# A nanobody against Flavobacteriaceae S-adenosylmethionine decarboxylase

A helix-borne glutamate marks this site on S-adenosylmethionine decarboxylase from Flavobacteriaceae. The starting nanobody meets its charge with an arginine and rests a leucine and a phenylalanine against it. Every structure here is generated by a model, and every effect on binding is predicted from those interfaces rather than measured.

Target sequence: MKKNNEKYIALKAEMFHFDTWLSTTNTDQLKHELETLLIDSGFNIVNFIEHNFPIKGYTAVWLLAESHLAIHTFPDQEKTYLQISSCNENKLAVLKQKIKIT

Starting nanobody: QVQLQESGGGLVQAGGSLRLSCAASGRTSIIFVMGWFRQAPGKEREFVAAVRLLTGDTYNADSVKGRFTISRDNAKNTVSLQMNSLKPEDTAVYYCAANTNYSTDKDEIKYWGQGTQVTVSS

Modelled complex:
């Protein structure tokens, strides 16, 4: 008995995003904790690019299998901007919850 | 491996204030949360307050809400507990705690300090 056809569910080209401010500019802490957050949220890290601007701050980008996470530190204001976009809404939702623990 | 050292404990009259400090040393980049627990004689160690190092978000136990404030200073490896309006029932050994995940469950805390005595007299 042949199986009937299976419907293909076309993937919608859609991006979800989240941004927030972090209160640390410690680059070792940022790298370690954000990498752990990404892995624990189910993201696959494909590559990592960073640059230290000695006066202006530190910038880093994690390339993920389906998106990216980026940070930029503002040392004179003791805060760090975080931005992530992903086509995987569920992984993004998990990461958003882990950043805001109660 | 992380070491935690508390300071600032002592004897204070009811209604008074104390400020505790905890300095972390060693591999501090692996710490996600730092906080305070306390243990009164004959009681189990209980959560007091914590700060999430990445975000600066703070969490207080209900019994100390409004009276105790946890903060992190610019050094990033030091947290403080400001204790105001102290009561005799706040008498306990206060322990600094640090964890390498987001849990504040006492059985999951990875690093403990040696403790500092806080005594509140009537």

Numbering is sequential along each chain and follows no antibody scheme. The glutamate is target E33, and its partners are binder F32 in CDR1 and R52 and L54 in CDR2. CDR1 lies along the target helix from D28 to T36, and Y102 of CDR3 reaches target L37 just beyond. CDR2 also meets target L22 and S23, as well as I99, I101 and T102 near the target's C terminus. Each variant is made from the working design, the best so far, and compared with it.

## 1. F32N

With F32N in CDR1, the nanobody ranks worse, and the mutation is dropped. The phenylalanine lies against target H32, E33 and T36, while the asparagine variant cannot be placed reliably. A small polar amide probably covers this stretch of helix less well than a ring.

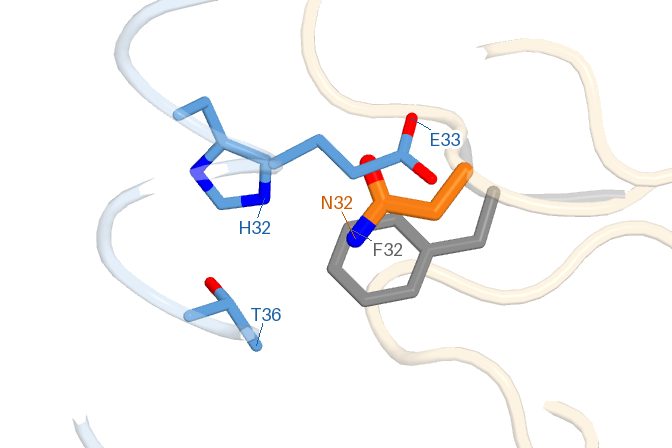
F32N beside target H32, E33 and T36, with the old side chain in gray, the new one in orange and target residues in blue. Only one of the repeated predictions is pictured each time, with dashes for its possible hydrogen bonds; the text follows the consensus of the predictions, so the two can differ.

## 2. G56S

G56S in CDR2 leaves predicted affinity about the same. The glycine hydrogen-bonds to target S23 through its backbone, and the serine also bonds to S23. Trading one polar link for a similar one seems to add little, so the working design keeps glycine.

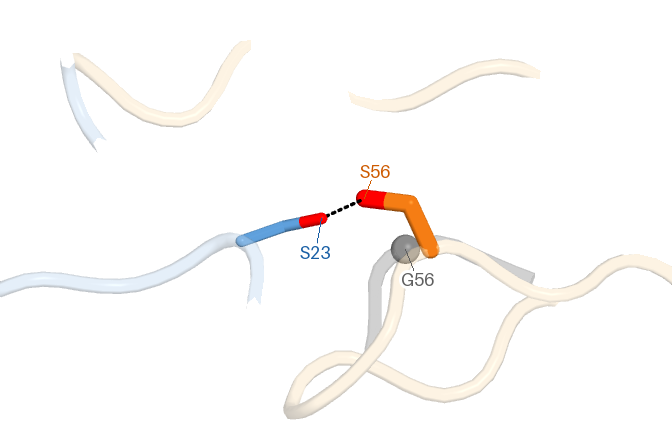
G56S next to target S23.

## 3. V33I

The CDR1 variant V33I ranks about level with the working design. Neither valine nor the slightly larger isoleucine makes lasting contact with the target, so the added carbon appears to have nothing to engage. Valine stays.

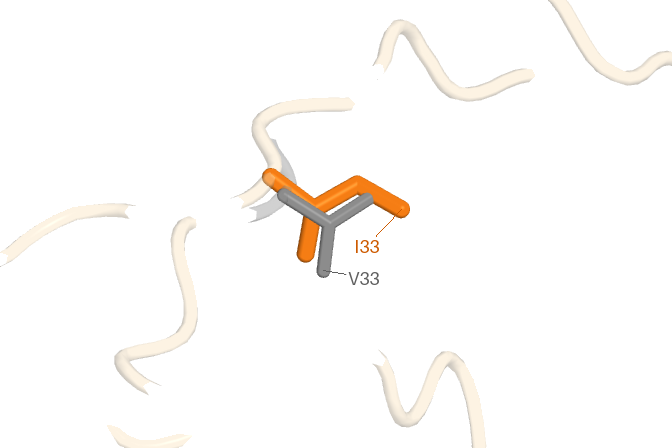
V33I, with no target residue near enough to be drawn.

## 4. S29Y and F32H

Together, S29Y and F32H in CDR1 make little difference to the ranking, and neither is kept. The tyrosine retains serine's contact with target D28 and adds target H32, both by packing and through a backbone hydrogen bond. The new histidine holds on to target E33 and T36 but loses phenylalanine's contact with target H32. Packing against target I99 passes from binder R52 to L54. A gain at one position may offset a loss at the other, but this variant cannot separate them.

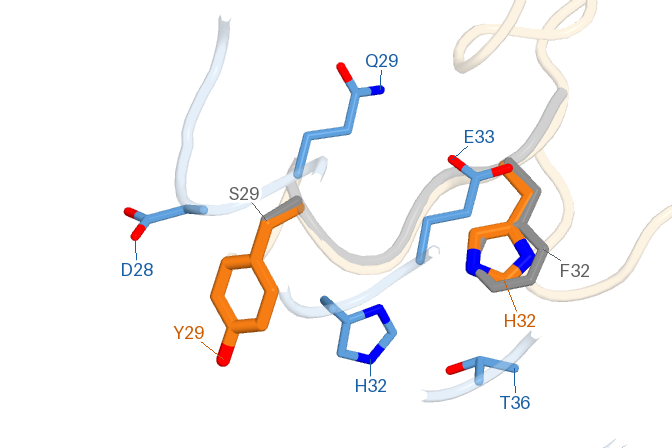
S29Y and F32H along target D28, Q29, H32, E33 and T36.

## 5. L54V

Predicted affinity falls sharply with L54V in CDR2, so leucine remains. It fits against target L22 and E33 while its backbone hydrogen-bonds to that of target S23. The valine variant yields no dependable binding geometry. Valine is shorter and branches next to the backbone, so it may fail to reach the same surface or may disturb that bond.

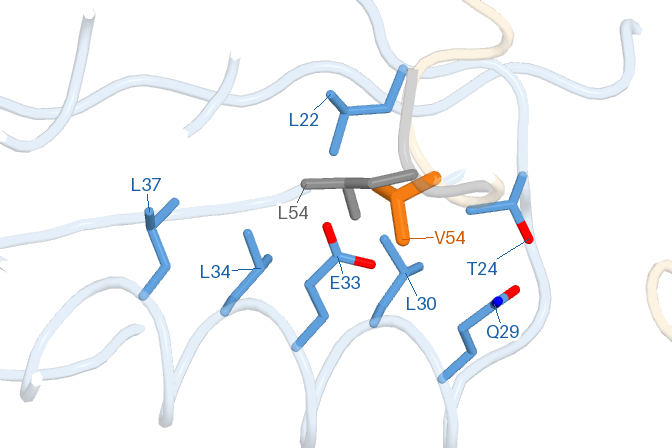
L54V among target L22, T24, Q29, L30, E33, L34 and L37.

## 6. S29F

The S29F variant is expected to be a stronger binder and becomes the working design. Where this CDR1 serine touches only target D28, phenylalanine spans D28 and H32, plausibly burying more of the helix surface. Tyrosine has similar reach in variant 4, which hints that F32H masks a benefit there.

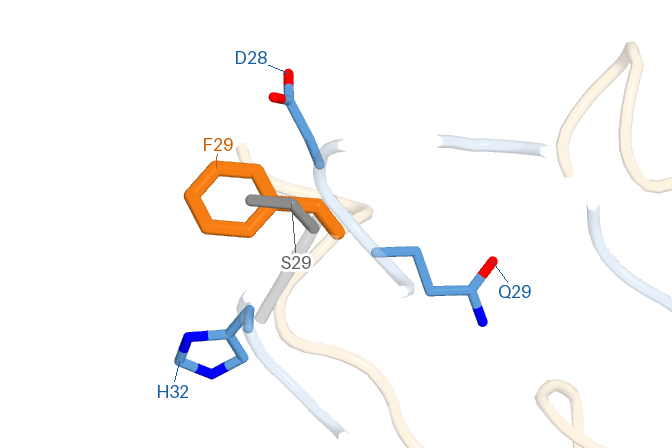
S29F against target D28, Q29 and H32.

## 7. L53T

L53T in CDR2 ranks higher and is carried forward. Leucine only grazes target S23, T24 and Q29, all polar residues, whereas threonine forms a hydrogen bond to Q29. The likely advantage is that a poorly used hydrophobic group gives way to a small side chain suited to its polar surroundings.

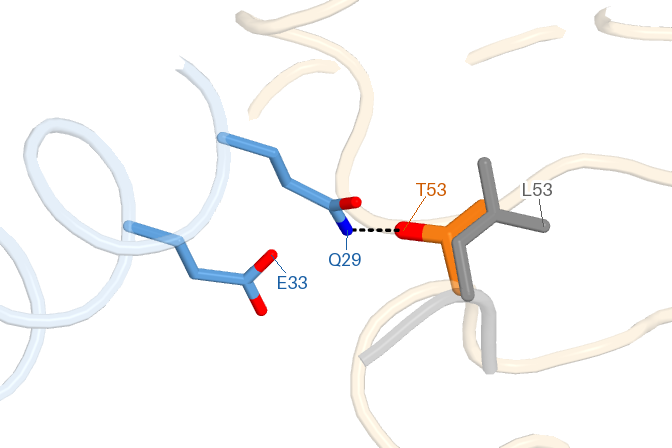
L53T near target Q29 and E33.

## 8. V33I

V33I returns, now on top of S29F and L53T, and predicted affinity rises. The mutation joins the working design. Valine still has no consistent partner, but isoleucine now reaches target I101. Binder Y102 also gains contact with target D40 and a backbone hydrogen bond to target T102. The contrast with variant 3 suggests that the intervening mutations seat the nanobody so that the extra carbon becomes useful.

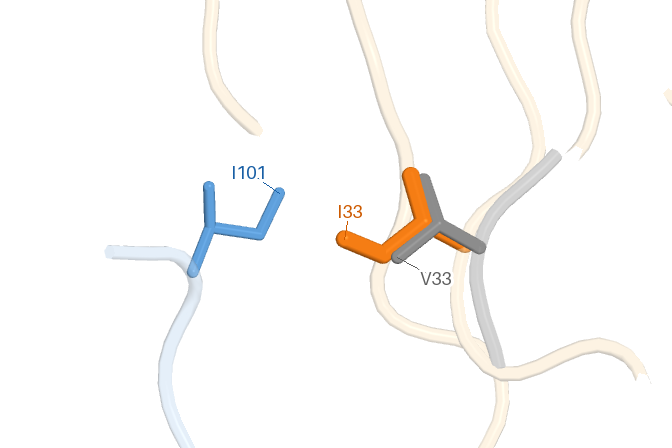
V33I beside target I101.

## 9. Y102K

Y102K in CDR3 ranks far lower and is discarded. By now the tyrosine lies against target L37, D40 and K98, hydrogen-bonds to D40, and is tied through its backbone to target T102. Lysine merely brushes target I101. Binder T104 loses its contact with I101, and target I99 shifts from binder R52 to L54. Although lysine could in principle pair with D40, no such salt bridge appears, and a flexible charged chain seems a poor substitute for the ring.

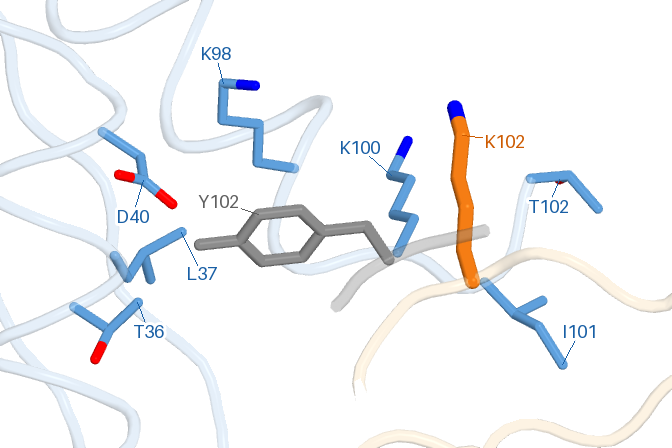
Y102K with target T36, L37, D40, K98, K100, I101 and T102.

## 10. L54Y

With L54Y in CDR2, the nanobody is expected to be a much weaker binder, and leucine is retained. No trustworthy arrangement emerges to replace leucine's contacts with target L22, S23 and E33. The ring may be too bulky for the space, which together with the valine result points to a narrow tolerance for size and shape.

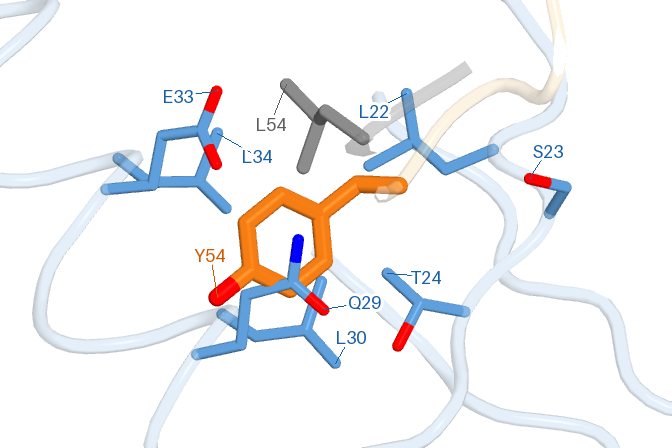
L54Y laid onto the earlier design's pose, among target L22, S23, T24, Q29, L30, E33 and L34.

## 11. L54N

L54N, at the same position, ranks far worse and is set aside. Asparagine is close to leucine in size but polar, and the modelled complex is too uncertain to give contacts. Across all three substitutions, the surface around target L22 and E33 appears to need both leucine's shape and its hydrophobicity.

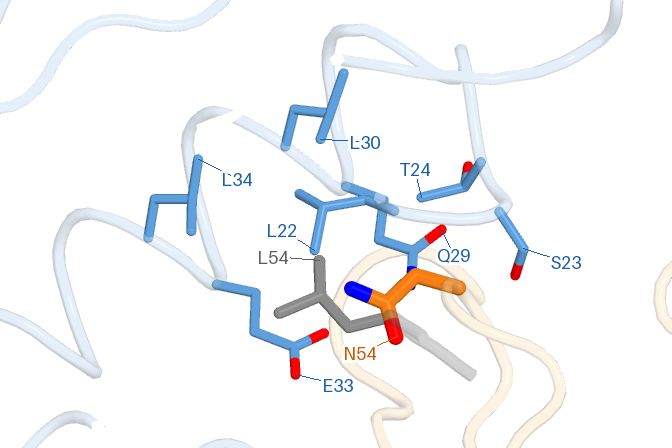
L54N superimposed on the earlier design's pose, with target L22, S23, T24, Q29, L30, E33 and L34.

## 12. F32Y

F32Y in CDR1 brings a large fall in predicted affinity, so phenylalanine stays. In the working design its ring touches target E33 and T36, while tyrosine touches target H32 and E33. Farther off, binder T55 loses its backbone hydrogen bond to target S23, and binder Y102 loses both its packing and its hydrogen bond with target D40. Making room for the added hydroxyl may displace the nanobody enough to disturb the other loops.

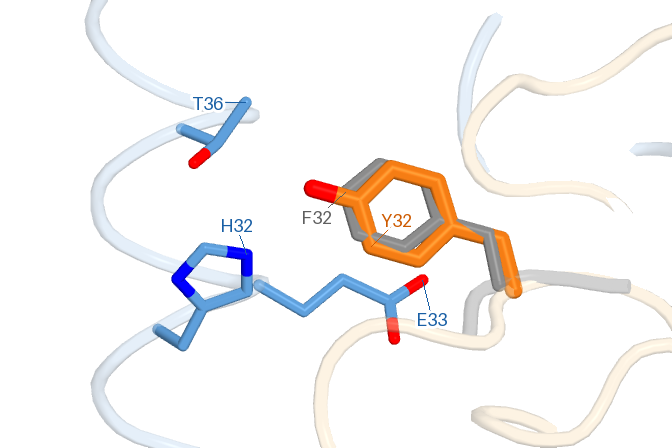
F32Y against target H32, E33 and T36.

## 13. F32Y and R52V

Combining F32Y in CDR1 with R52V in CDR2 gives a variant that ranks much lower, and neither mutation is adopted. Arginine forms a salt bridge with target E33, hydrogen-bonds to the backbone of K98 and I99, and leans on I99 and I101. Valine only skims the last two, and the new tyrosine contacts E33 alone.

Binder Y102 leaves target L37 and picks up E33 and I99, binder T55 trades its bond to S23 for contact with I99, and binder I33 loses I101. Removing the arginine looks costly, but F32Y is very damaging by itself, so the share due to R52V is unknown.

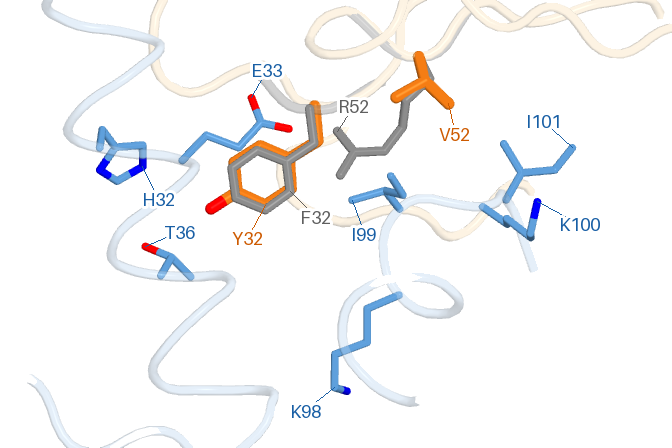
F32Y and R52V with target H32, E33, T36 and K98 through I101.

## 14. G56W and Y59I

The CDR2 pair G56W and Y59I ranks better, and both enter the working design. Tryptophan lies against target S23 in place of glycine's backbone hydrogen bond. Isoleucine contacts target I101 and T102, where the tyrosine at this stage reaches only I101. Some contacts lapse: binder I33 with target I101, the packing of binder R52 against I99, and a hydrogen bond from binder N74 to the S23 backbone. The new packing presumably outweighs these losses, though neither mutation can be credited alone.

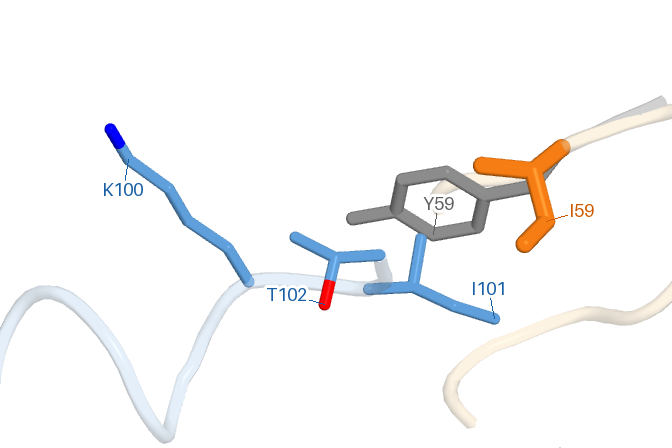
Y59I beside target K100, I101 and T102.

## 15. Y102L

The CDR3 variant Y102L is expected to be a far weaker binder and is not kept. Tyrosine spans target L37, D40 and K98 and hydrogen-bonds to D40, whereas the leucine variant has no convincing placement. Hydrophobic character alone seems insufficient here, perhaps because leucine lacks both the reach and the polar tip.

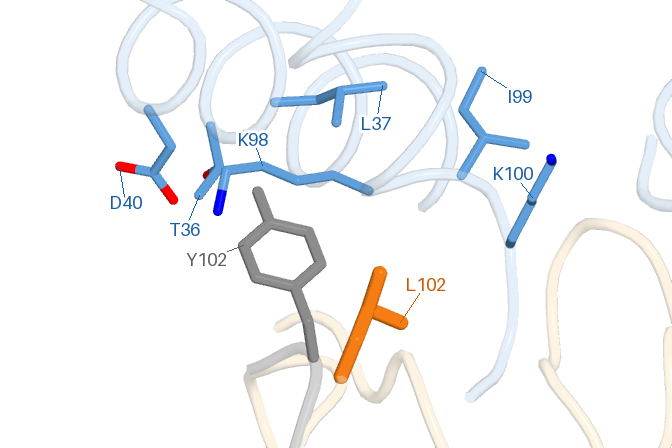
Y102L laid onto the earlier design's pose, near target T36, L37, D40, K98, I99 and K100.

## 16. T53W

Predicted affinity falls steeply with T53W in CDR2, and threonine keeps its place. Tryptophan still touches target Q29 but does not hydrogen-bond to it. Meanwhile binder Y102 transfers its hydrogen bond and packing from target D40 to E33, suggesting that the bulky ring shifts the interface. As in the comparison with leucine, small and polar seems to suit position 53 better than large and hydrophobic.

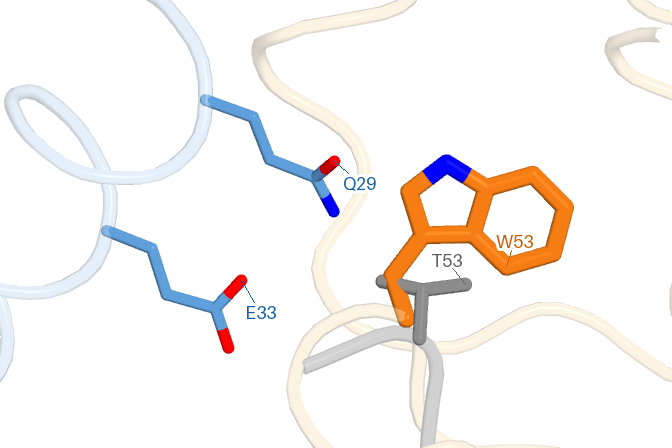
T53W near target Q29 and E33.

## 17. Y102F

Y102F in CDR3 ranks much worse, leaving the working design unchanged. Phenylalanine preserves the contacts with target L37, D40 and K98 and even adds T36, but the hydrogen bond to D40 is gone. Since only the hydroxyl is removed, this is the clearest sign that the bond matters, and it fits the lysine and leucine results too.

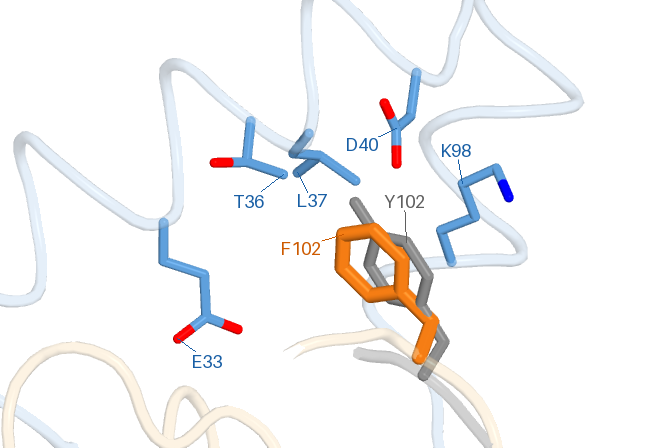
Y102F with target E33, T36, L37, D40 and K98.

## The final design and what the target wants

The best design overall is variant 14, which carries S29F, V33I, L53T, G56W and Y59I. It ranks far higher than the starting nanobody, and its interface is predicted with confidence.

Final sequence: QVQLQESGGGLVQAGGSLRLSCAASGRTFIIFIMGWFRQAPGKEREFVAAVRTLTWDTINADSVKGRFTISRDNAKNTVSLQMNSLKPEDTAVYYCAANTNYSTDKDEIKYWGQGTQVTVSS

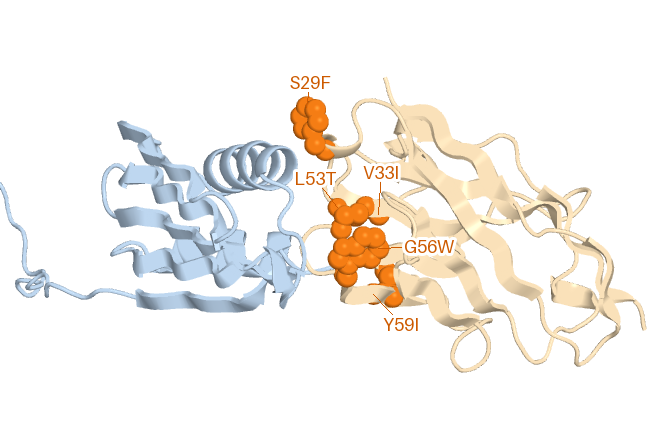
The whole final complex, with the target in pale blue, the binder in pale orange and the side chains that differ from the start as orange spheres.

The predictions favor keeping a core of binder L54, Y102 and F32. Position 54 wants leucine against target L22 and E33, with its backbone paired to S23. Position 102 wants a ring over target L37 and K98 with a hydroxyl for D40, and position 32 wants plain phenylalanine against target E33 and T36. Binder R52 links target E33 to the backbone of K98 and I99 and looks worth preserving, although it is never mutated alone.

Around that core, the predictions favor phenylalanine at binder position 29 to cover target D28, Q29 and H32, and a small hydrogen-bonding residue at 53 for target Q29. Tryptophan at 56 and isoleucine at 59 are favored as a pair, facing target S23 and the C terminus respectively. Isoleucine at 33 helps in one background and not in another, and its direct contact is absent from the final design.

They disfavor shorter, bulkier or polar replacements at 54, any loss of the tyrosine hydroxyl at 102, asparagine or tyrosine at 32, and a large ring at 53. Even a single hydroxyl, added at 32 or removed at 102, sharply lowers predicted affinity.